# An antibody Fv against a Streptomyces peptidoglycan-binding protein

The target is a peptidoglycan-binding protein from an unclassified Streptomyces, possibly a single domain of it: MLSVGSRGPDVVDLQQRLQGIGLYTGAADGYFDVSLQTALRRYQTARNIPQEDGAYGPLTRVVLTAETG

The starting Fv, with its heavy (HC) and light (LC) chains each numbered sequentially, is: VH: QVQLVESGGGVVQPGRSLRLSCAASGFTLSKYAMHWVRQAPGKGLEWVAVIYSGIDVKYYTDSVKGRFTISRDNSKNTLYLQMNTLRAEDTAVYYCARRMKRKGRLYSHAMDVWGKGTTVTVSS VL: DIQMTQSPSSLSASVGDRVTITCRASQSVFKLLNWYQQKPGKAPKLLIYAASSLQSGVPSRFSGSGSGTDFTLTISSLQPEDFATYYCQQEFYYPLTFGGGTKVEIK

Here is the predicted structure of the unmutated complex.
């Protein structure tokens, strides 16, 4: 599970997927900051995933990966 | 040629069931998210349901939840809409539609291929 | 649910006219807005995706713009074959929702 403060290539992948759907406008720099969390929360609201609010867990990963494959 | 062909529409009484089929040709249906969209006579378009590719994730519009089930049979390259407990307000042309694939770095969920539609009439 | 309000609901224009159709979302849908054309008795056809991207095979006289809540479809020089109803559609929030449509009639 990724959250604010997480770093690395999995964060880059998340950033690129949210950039591709137009929710994230920051750099895909591998740092999970508040702007990425905001974009992720908007996605989760749109997909009815309240369990992972602002964190990138298995439910969000499954749906986002299916949409951005 | 990429094509979608719906079938299974008809005239039925309220409370009855119908199963719509959407046969895909020219592409592998299981690799795409697939939608049902309907249009009541003289009215606009209404999104009904989606089934995602590769996973068992489905979304429905509120008016059909608990009554309609979207599904697919990958061996037949066919999408289904099971419609139970039909109501007069379900009367419409039903289209199946394919979600487009990624274009470069841009992900769009637009519906790029549509069937010709099948008509469901629910009347007493 | 996201309400999509299209205006006008109908219009008449001459061949060669510039036609503008607007679409407003009840809350931000970012750039996740599509435009479809539907001719009488036919299935919808995708014109514009992601607010401003032109679908393959669609004439360049069609263009889209906007983000957030306000979006525009423009036909730069109306042709006889553009007689149709046009729908915007937001693809971000479920349920996905369409605008009410804009019927374009050619004088």
């Amino acid at each position: 599970m990724l959250s604010v403060g997480s770093r690395g290539p999995d964060v880059v992948d998340l950033q690129q997927r949210l950039q591709g759907i137009g929710l994230y406008t920051g750099a895909a720099d591998g740092y999970f900051d508040v702007s990425l969390q905001t974009a992720l929360r908007r996605y989760q609201t749109a997909r009815n995933i309240p369990q992972e609010d602002g964190a990138y867990g298995p439910l969000t990963r499954v749906v986002l990966t299916a949409e951005t494959g | 040629q990429v094509q979608l062909v719906e079938s299974g529409g008809g005239v039925v009484q309220p409370g009855r069931s119908l199963r719509l089929s959407c046969a895909a040709s020219g592409f592998t249906l299981s690799k795409y998210a697939m939608h049902w969209v309907r249009q009541a006579p003289g009215k606009g378009l209404e999104w009904v349901a989606v089934i995602y590719s590769g996973i068992d994730v489905k979304y429905y519009t509120d008016s059909v939840k608990g009554r309609f089930t979207i599904s697919r049979d990958n061996s037949k390259n066919t999408l289904y809409l099971q419609m139970n407990t039909l109501r007069a307000e379900d009367t419409a042309v039903y289209y199946c539609a394919r979600r487009m694939k990624r274009k470069g770095r841009l992900y769009s969920h637009a519906m790029d291929v549509w069937g010709k539609g099948t008509t469901v009439t629910v009347s007493s | 649910d996201i309400q999509m309000t299209q205006s006008p609901s109908s219009l008449s224009a001459s061949v060669g006219d510039r036609v503008t159709i607007t679409c407003r979302a009840s809350q931000s849908v970012f750039k996740l807005l599509n435009w479809y054309q539907q001719k009488p008795g036919k299935a919808p056809k995708l014109l514009i995706y992601a607010a401003s991207s032109l679908q393959s095979g669609v004439p360049s006289r069609f263009s889209g713009s906007g983000s957030g809540t306000d979006f525009t479809l423009t036909i730069s020089s109306l042709q006889p074959e553009d007689f149709a109803t046009y729908y915007c559609q937001q693809e971000f929030y479920y349920p996905l929702t369409f605008g009410g449509g804009t019927k374009v009639e050619i004088k």

All structures and binding changes described here are computed predictions, not experimental observations.

## The light chain near target Arg47 and the heavy-chain loops

The first candidate is LC Tyr94→Asn, which replaces a CDR-L3 ring lying against target Arg47. In summary, the prediction is a large setback. The complex cannot be modelled reliably, so the new contacts are unknown. A small polar amide may lack the nonpolar bulk this position needs.

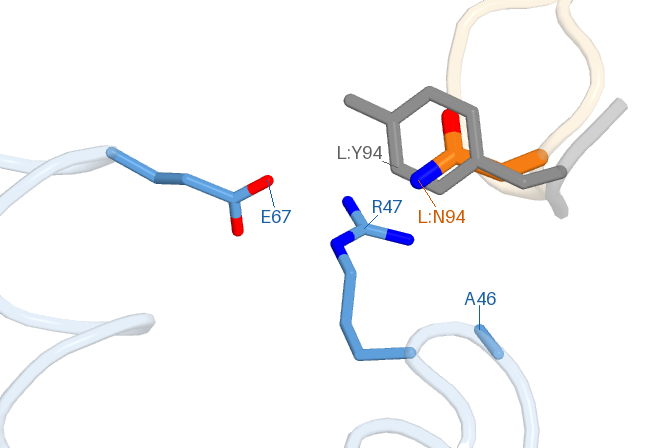
LC Tyr94→Asn, with the old side chain in gray, the new one in orange, and target Ala46, Arg47 and Glu67 in blue. Dashes in these pictures mark polar contacts in a single prediction; the discussion ignores those that don't recur across predictions.

The next candidate combines HC Tyr52→Leu/Arg99→Leu/Tyr107→His with LC Tyr93→Leu. In the parent, the best design so far, HC Tyr52 and HC Arg99 hydrogen-bond to target Glu67, HC Tyr107 bonds to the target backbone at Gly20 and Thr68, and LC Tyr93 rests on target Ala46. Carrying these mutations, the Fv is predicted to bind far more weakly. No dependable structure emerges. The loss of several polar anchors is a plausible cause, but no single mutation can be blamed.

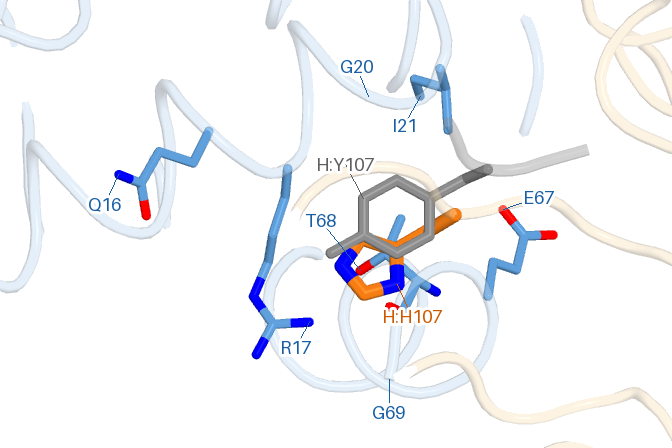
HC Tyr107→His, with target residues including Gly20, Ile21 and Thr68.

HC Tyr59→Leu/Arg102→Leu/Tyr107→Thr with LC Tyr93→Ile revisits two of those tyrosines. It also replaces HC Tyr59, which hydrogen-bonds to the backbone of target Arg47, and HC Arg102, which grazes target Gly69. Were the Fv to take on this set, the expected result would be a severe loss of binding. Again its placement on the target is uncertain. Exchanging three rings for smaller side chains probably removes too much packing and hydrogen bonding at once.

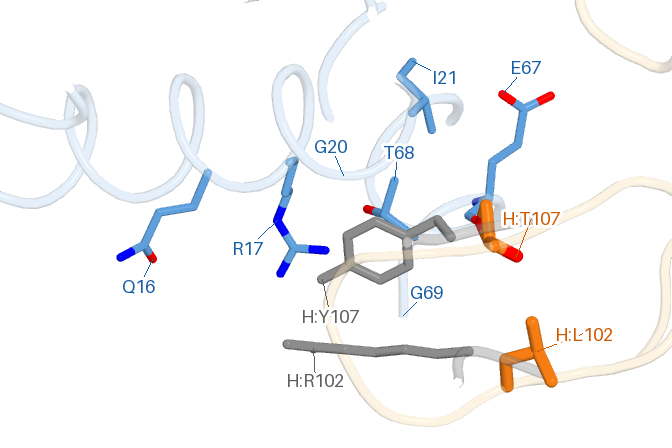
HC Arg102→Leu/Tyr107→Thr, with target residues including Gly20, Thr68 and Gly69.

LC Leu96→Phe enlarges a CDR-L3 residue that has no steady contact with the target. If it goes ahead, the model expects the parent to be outperformed, and this candidate becomes the new parent. The phenylalanine makes no steady contact either, but other residues shift. Target Glu67 takes a hydrogen bond from LC Tyr94 instead of HC Tyr52, and HC Val57 reaches target Ala66, while HC Ile55 leaves target Val62 and HC Tyr59 loses its bond to target Arg47. The benefit seems indirect, perhaps arising from better packing beneath the binding loops.

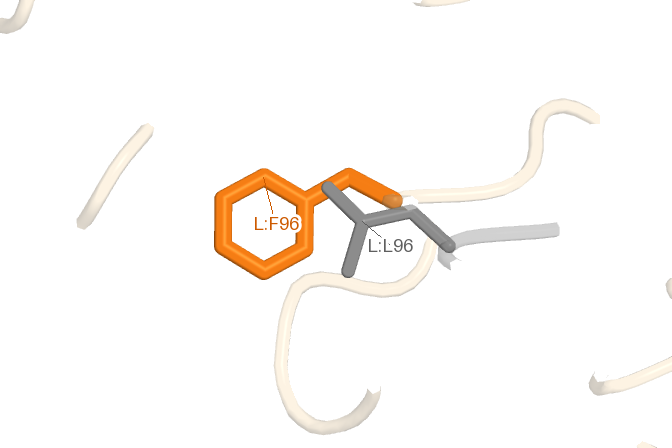
LC Leu96→Phe, with no target residue near enough to be drawn.

On this parent, HC Ile55→Glu/Tyr59→Leu is combined with LC Tyr93→Trp/Tyr94→His. HC Ile55 now has no steady partner, HC Tyr59 touches target Val63, LC Tyr93 touches target Ala46, and LC Tyr94 spans target Arg47 and Glu67. Modelled in complex, the variant is seemingly a weaker binder. LC Trp93 covers target Thr45 and Ala46, and LC His94 pairs its backbone with that of Ala46, while the bond to target Glu67 returns to HC Tyr52. However, HC Leu59 loses contact and HC Glu55 only brushes target Val62 and Thr65. Lost packing and a charge beside a nonpolar patch may outweigh the gains.

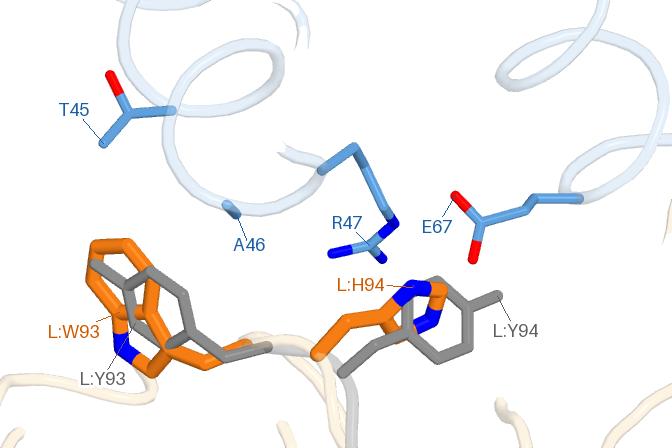
LC Tyr93→Trp/Tyr94→His, with target Thr45, Ala46, Arg47 and Glu67.

## Around target Ile21, Ala66 and Glu67

LC Leu32→Val shortens a CDR-L1 side chain that only just reaches target Ile21. The computed verdict is a setback. Valine makes the same marginal contact, so the contacts do not explain the difference.

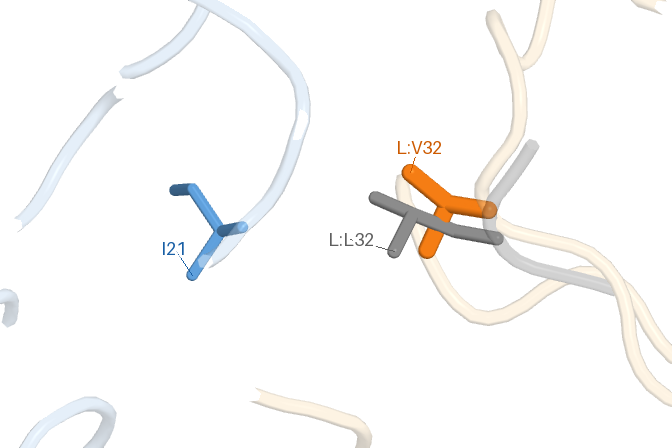
LC Leu32→Val beside target Ile21.

HC Arg99→His changes the CDR-H3 residue that hydrogen-bonds to the backbone of target Glu67. With histidine here, the Fv is predicted to be a weaker binder than the parent. The bond disappears and only a faint contact with Glu67 remains. Histidine can donate a hydrogen bond, but it probably lacks the reach of arginine.

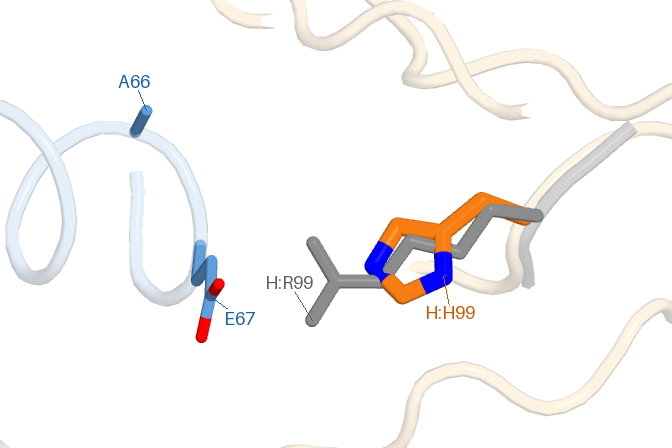
HC Arg99→His, with target Ala66 and Glu67.

HC Ala33→Phe places a ring in CDR-H1, where alanine has no lasting contact with the target. Were the Fv to adopt it, the modelled result would be improved binding, and the mutation is carried forward. The ring lies against target Ala66 and Glu67, apparently filling space that a methyl group leaves open. HC Tyr52 and HC Val57 give up their contacts with Ala66, and the bond to Glu67 passes from LC Tyr94 to HC Tyr52. HC Ile55 regains target Val62, and HC Tyr59 recovers its bond to target Arg47.

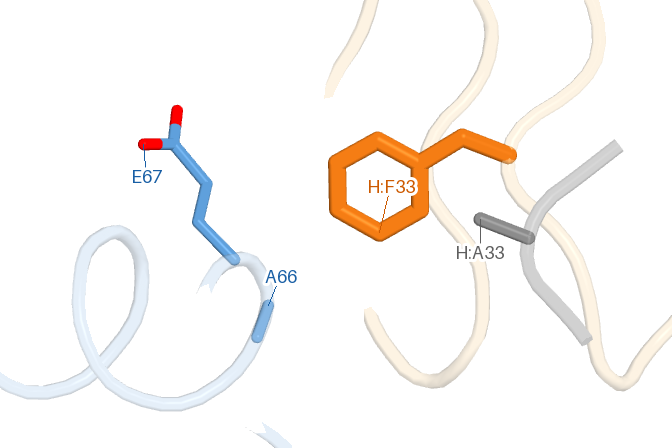
HC Ala33→Phe, with target Ala66 and Glu67.

The next candidate joins HC Tyr52→Phe to LC Leu32→His/Tyr94→Ile. HC Tyr52 hydrogen-bonds to target Glu67, LC Leu32 skims target Ile21 and Leu23, and LC Tyr94 leans on target Arg47. If these mutations go ahead, the parent is predicted to be surpassed, so all three are kept. HC Phe52 covers target Val63, Ala66 and Glu67. LC His32 packs against target Ile21 and bonds to its backbone, and LC Ile94 forms a backbone-to-backbone bond with target Ala46. In addition, HC His109 bonds to Glu67 and LC Phe96 meets Arg47. The lost tyrosine hydroxyl may be affordable because the glutamate finds another partner, although the credit cannot be divided among the mutations.

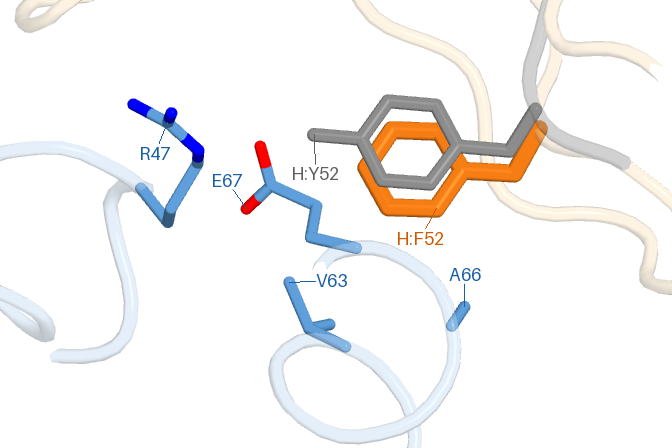
HC Tyr52→Phe, with target Arg47, Val63, Ala66 and Glu67.

## CDR-H2 and CDR-H3 along the target helices

HC Val57→Pro/Arg102→Gly/Tyr107→Leu alters both loops. HC Val57 lightly touches target Val62 and Val63, and HC Arg102 grazes target Thr68. HC Tyr107 lies across target Gly20, Ile21 and Thr68 and bonds to the backbone of Thr68. The predicted outcome is a large setback. HC Pro57 packs against Val63, but HC Gly102 has no partner, HC Leu107 retains only Gly20, and HC Phe52 slips off target Ala66. Leucine cannot supply the tyrosine's side-chain hydrogen bond, which may account for part of the loss. Proline and glycine could also disturb the loop shapes.

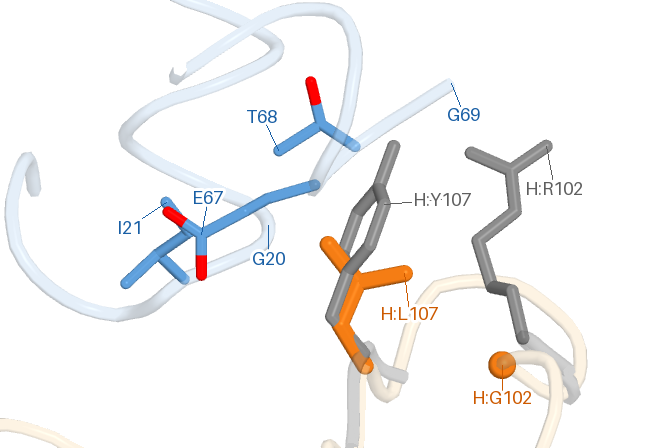
HC Arg102→Gly/Tyr107→Leu, with target residues including Gly20, Ile21 and Thr68.

HC Val57→Phe/Met100→Leu/Leu106→Phe with LC Glu91→Asp changes the same valine, two CDR-H3 residues without steady contacts, and a glutamate at the edge of target Arg47. Carrying this set, the Fv is expected to bind more strongly, and it becomes the parent. HC Phe57 reaches target Leu59 and Val63, HC Phe106 settles on target Gly22, and HC Tyr107 regains its backbone bond with target Gly20. HC Leu100 and LC Asp91 add no contacts. Rings suit both an aliphatic helix face and the exposed backbone of a glycine, so the phenylalanines are plausible contributors, though neither is tested alone.

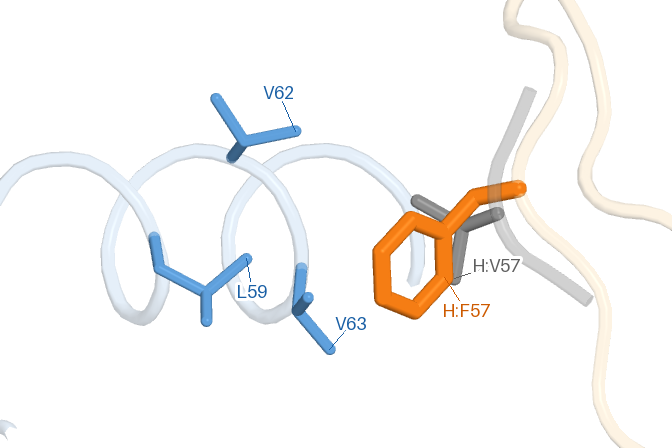
HC Val57→Phe, with target Leu59, Val62 and Val63.

HC Tyr59→Asn replaces the CDR-H2 ring that lies on target Arg47 and bonds to its backbone. Were the Fv to accept it, the computed result would be a loss of binding. Asparagine scarcely reaches target Arg47 and Asn48. HC Ile55 gains target Val62 and Val63, but HC Phe52, HC Phe57 and HC Phe106 all lose some packing. The tyrosine's length seems to help seat the wider interface, consistent with the poorer predictions for both candidates with leucine here.

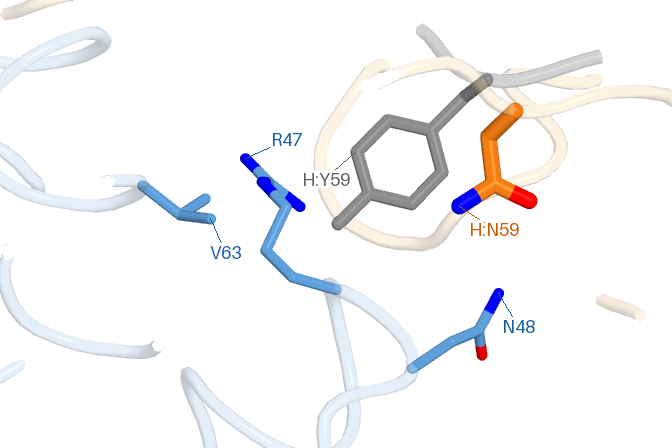
HC Tyr59→Asn, with target Arg47, Asn48 and Val63.

HC Arg102→Lys keeps the positive charge at a CDR-H3 position that has no steady contact in this parent. If it goes ahead, the parent is predicted to be matched, and the mutation is not retained. Lysine also stays clear of the target, which probably explains the indifference.

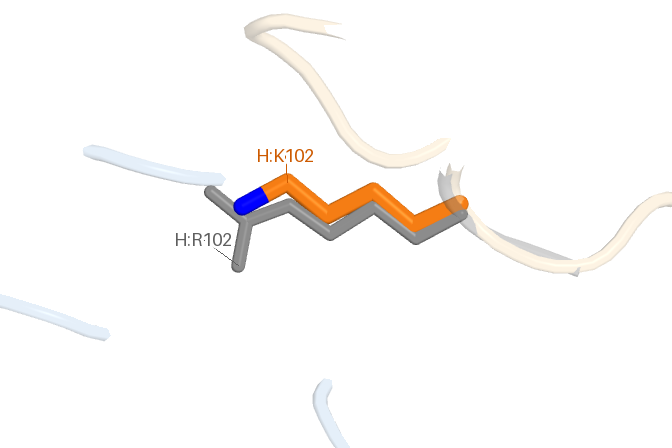
HC Arg102→Lys, with no target residue near enough to be drawn.

HC Ser53→Ala removes a hydroxyl from a CDR-H2 residue that brushes target Ala66. The modelled variant is seemingly no different as a binder, and the parent stands. Alanine loses the glancing contact, which appears to contribute little.

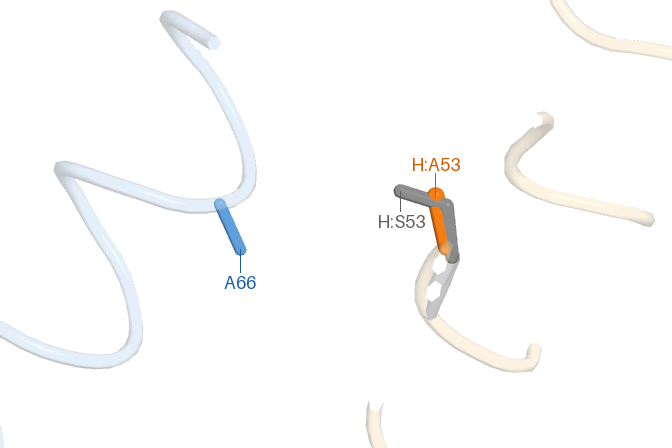
HC Ser53→Ala beside target Ala66.

HC Phe52→Leu/Arg99→Leu/Phe106→Gly changes, respectively, the ring over target Val63, Ala66 and Glu67, the donor to the Glu67 backbone, and the ring on target Gly22. In sum, the model predicts a large setback. HC Leu52 merely skims Val63, HC Leu99 loses contact, and HC Gly106 only grazes target Gly20. HC Tyr107, though unchanged, loses its bonds to target Gly20 and Thr68. HC Ile55 picks up target Val62, and HC Arg105 forms a salt bridge with target Asp13 while approaching the like charge of target Arg17. CDR-H3 has probably shifted, and the new contacts seem a poor exchange for the old.

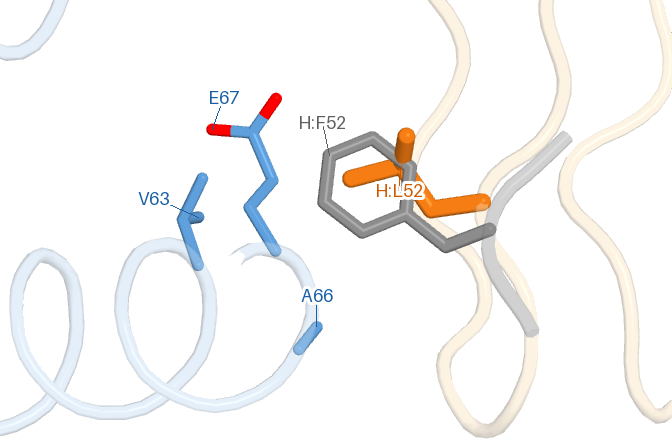
HC Phe52→Leu, with target Val63, Ala66 and Glu67.

## Beside target Arg47 and Gly20

LC Phe96→Trp enlarges the ring that now rests against target Arg47. Carrying tryptophan, the Fv is predicted to bind about as well as the parent, which is retained. The indole makes only slight contact with Arg47, and packing on target Glu67 passes from HC Phe52 to HC His109. Aromatic bulk may matter more at this position than direct contact with the arginine.

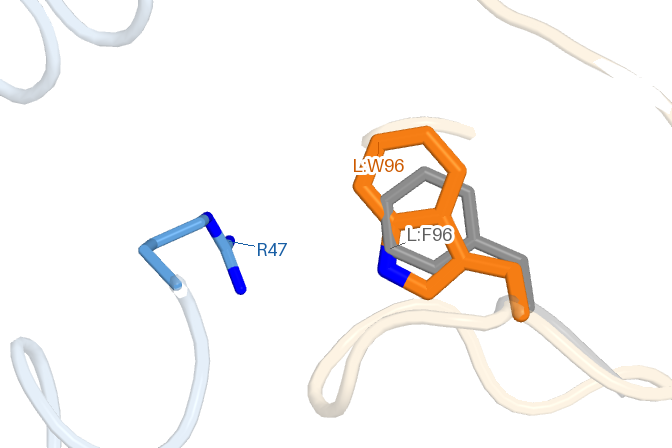
LC Phe96→Trp beside target Arg47.

LC Phe96→Asp exchanges the same ring for a negative charge near the positive target Arg47. Were the Fv to take it on, the predicted result would be a steep loss of binding. Aspartate forms no salt bridge or other steady contact. LC Ile94 loses its backbone bond with target Ala46, although LC Phe92 gains target Ile21 and HC Ile55 gains target Val62. A short, charged side chain probably fails to support CDR-L3 as either ring does, and it may be costly to bury.

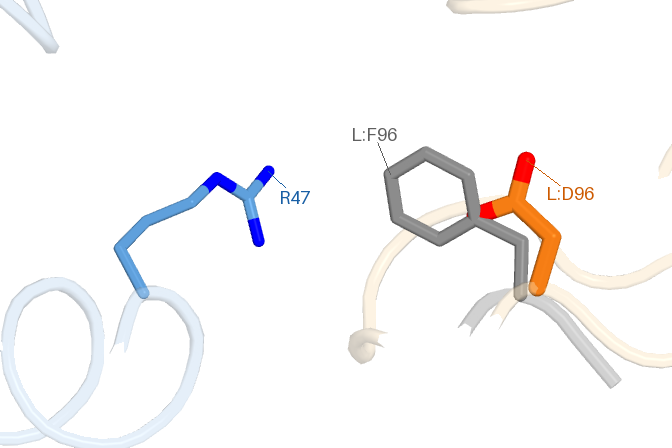
LC Phe96→Asp beside target Arg47.

HC Arg105→Asn removes a charge from a CDR-H3 residue in light contact with target Gly20. If it goes ahead, the model expects binding similar to the parent's, and the parent stays. Asparagine keeps the light contact, while HC Phe106 leaves target Gly22. This suggests that neither the charge nor that particular packing is essential.

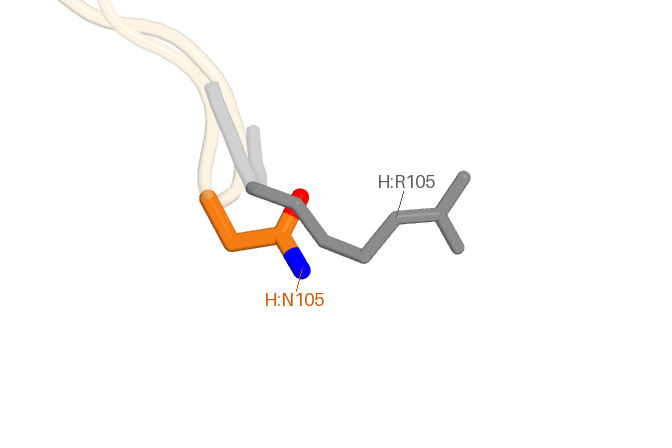
HC Arg105→Asn, with no target residue near enough to be drawn.

## The assembled interface

The best design carries HC Ala33→Phe/Tyr52→Phe/Val57→Phe/Met100→Leu/Leu106→Phe and LC Leu32→His/Glu91→Asp/Tyr94→Ile/Leu96→Phe. It is predicted to bind far better than the starting Fv, and its interface is modelled with confidence.

Its sequence is: VH: QVQLVESGGGVVQPGRSLRLSCAASGFTLSKYFMHWVRQAPGKGLEWVAVIFSGIDFKYYTDSVKGRFTISRDNSKNTLYLQMNTLRAEDTAVYYCARRLKRKGRFYSHAMDVWGKGTTVTVSS VL: DIQMTQSPSSLSASVGDRVTITCRASQSVFKHLNWYQQKPGKAPKLLIYAASSLQSGVPSRFSGSGSGTDFTLTISSLQPEDFATYYCQQDFYIPFTFGGGTKVEIK

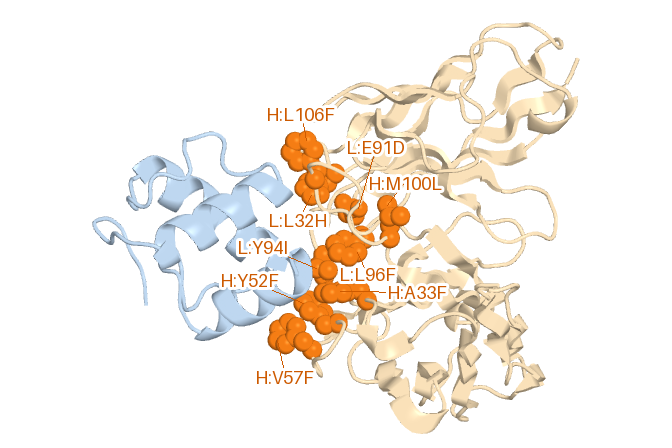
The whole final complex, with the target in pale blue, the binder in pale orange, and side chains that differ from the start as orange spheres.

The predictions favor aromatic cover for the target helix bearing Leu59, Val63, Ala66 and Glu67, supplied by phenylalanines at HC 33, 52 and 57. They also favor phenylalanine or tryptophan at LC 96, near target Arg47. Only the gains at HC 33 and LC 96 are isolated by single mutations.

Around this packing, the model prefers side chains long enough to hydrogen-bond to the target backbone. The clearest cases are HC Tyr59 at target Arg47 and HC Arg99 at target Glu67. Combined mutations also support HC Tyr107 at target Thr68 and LC His32 at target Ile21. HC His109 provides a further bond to Glu67, while LC Phe92, LC Tyr93 and LC Ile94 gather around target Ala46.

The predictions argue against shortening the hydrogen-bonding side chains or removing several rings together, and against valine at LC 32, asparagine at LC 94 and aspartate at LC 96. Modest changes at the peripheral positions HC 53, 102 and 105 are expected to make little difference.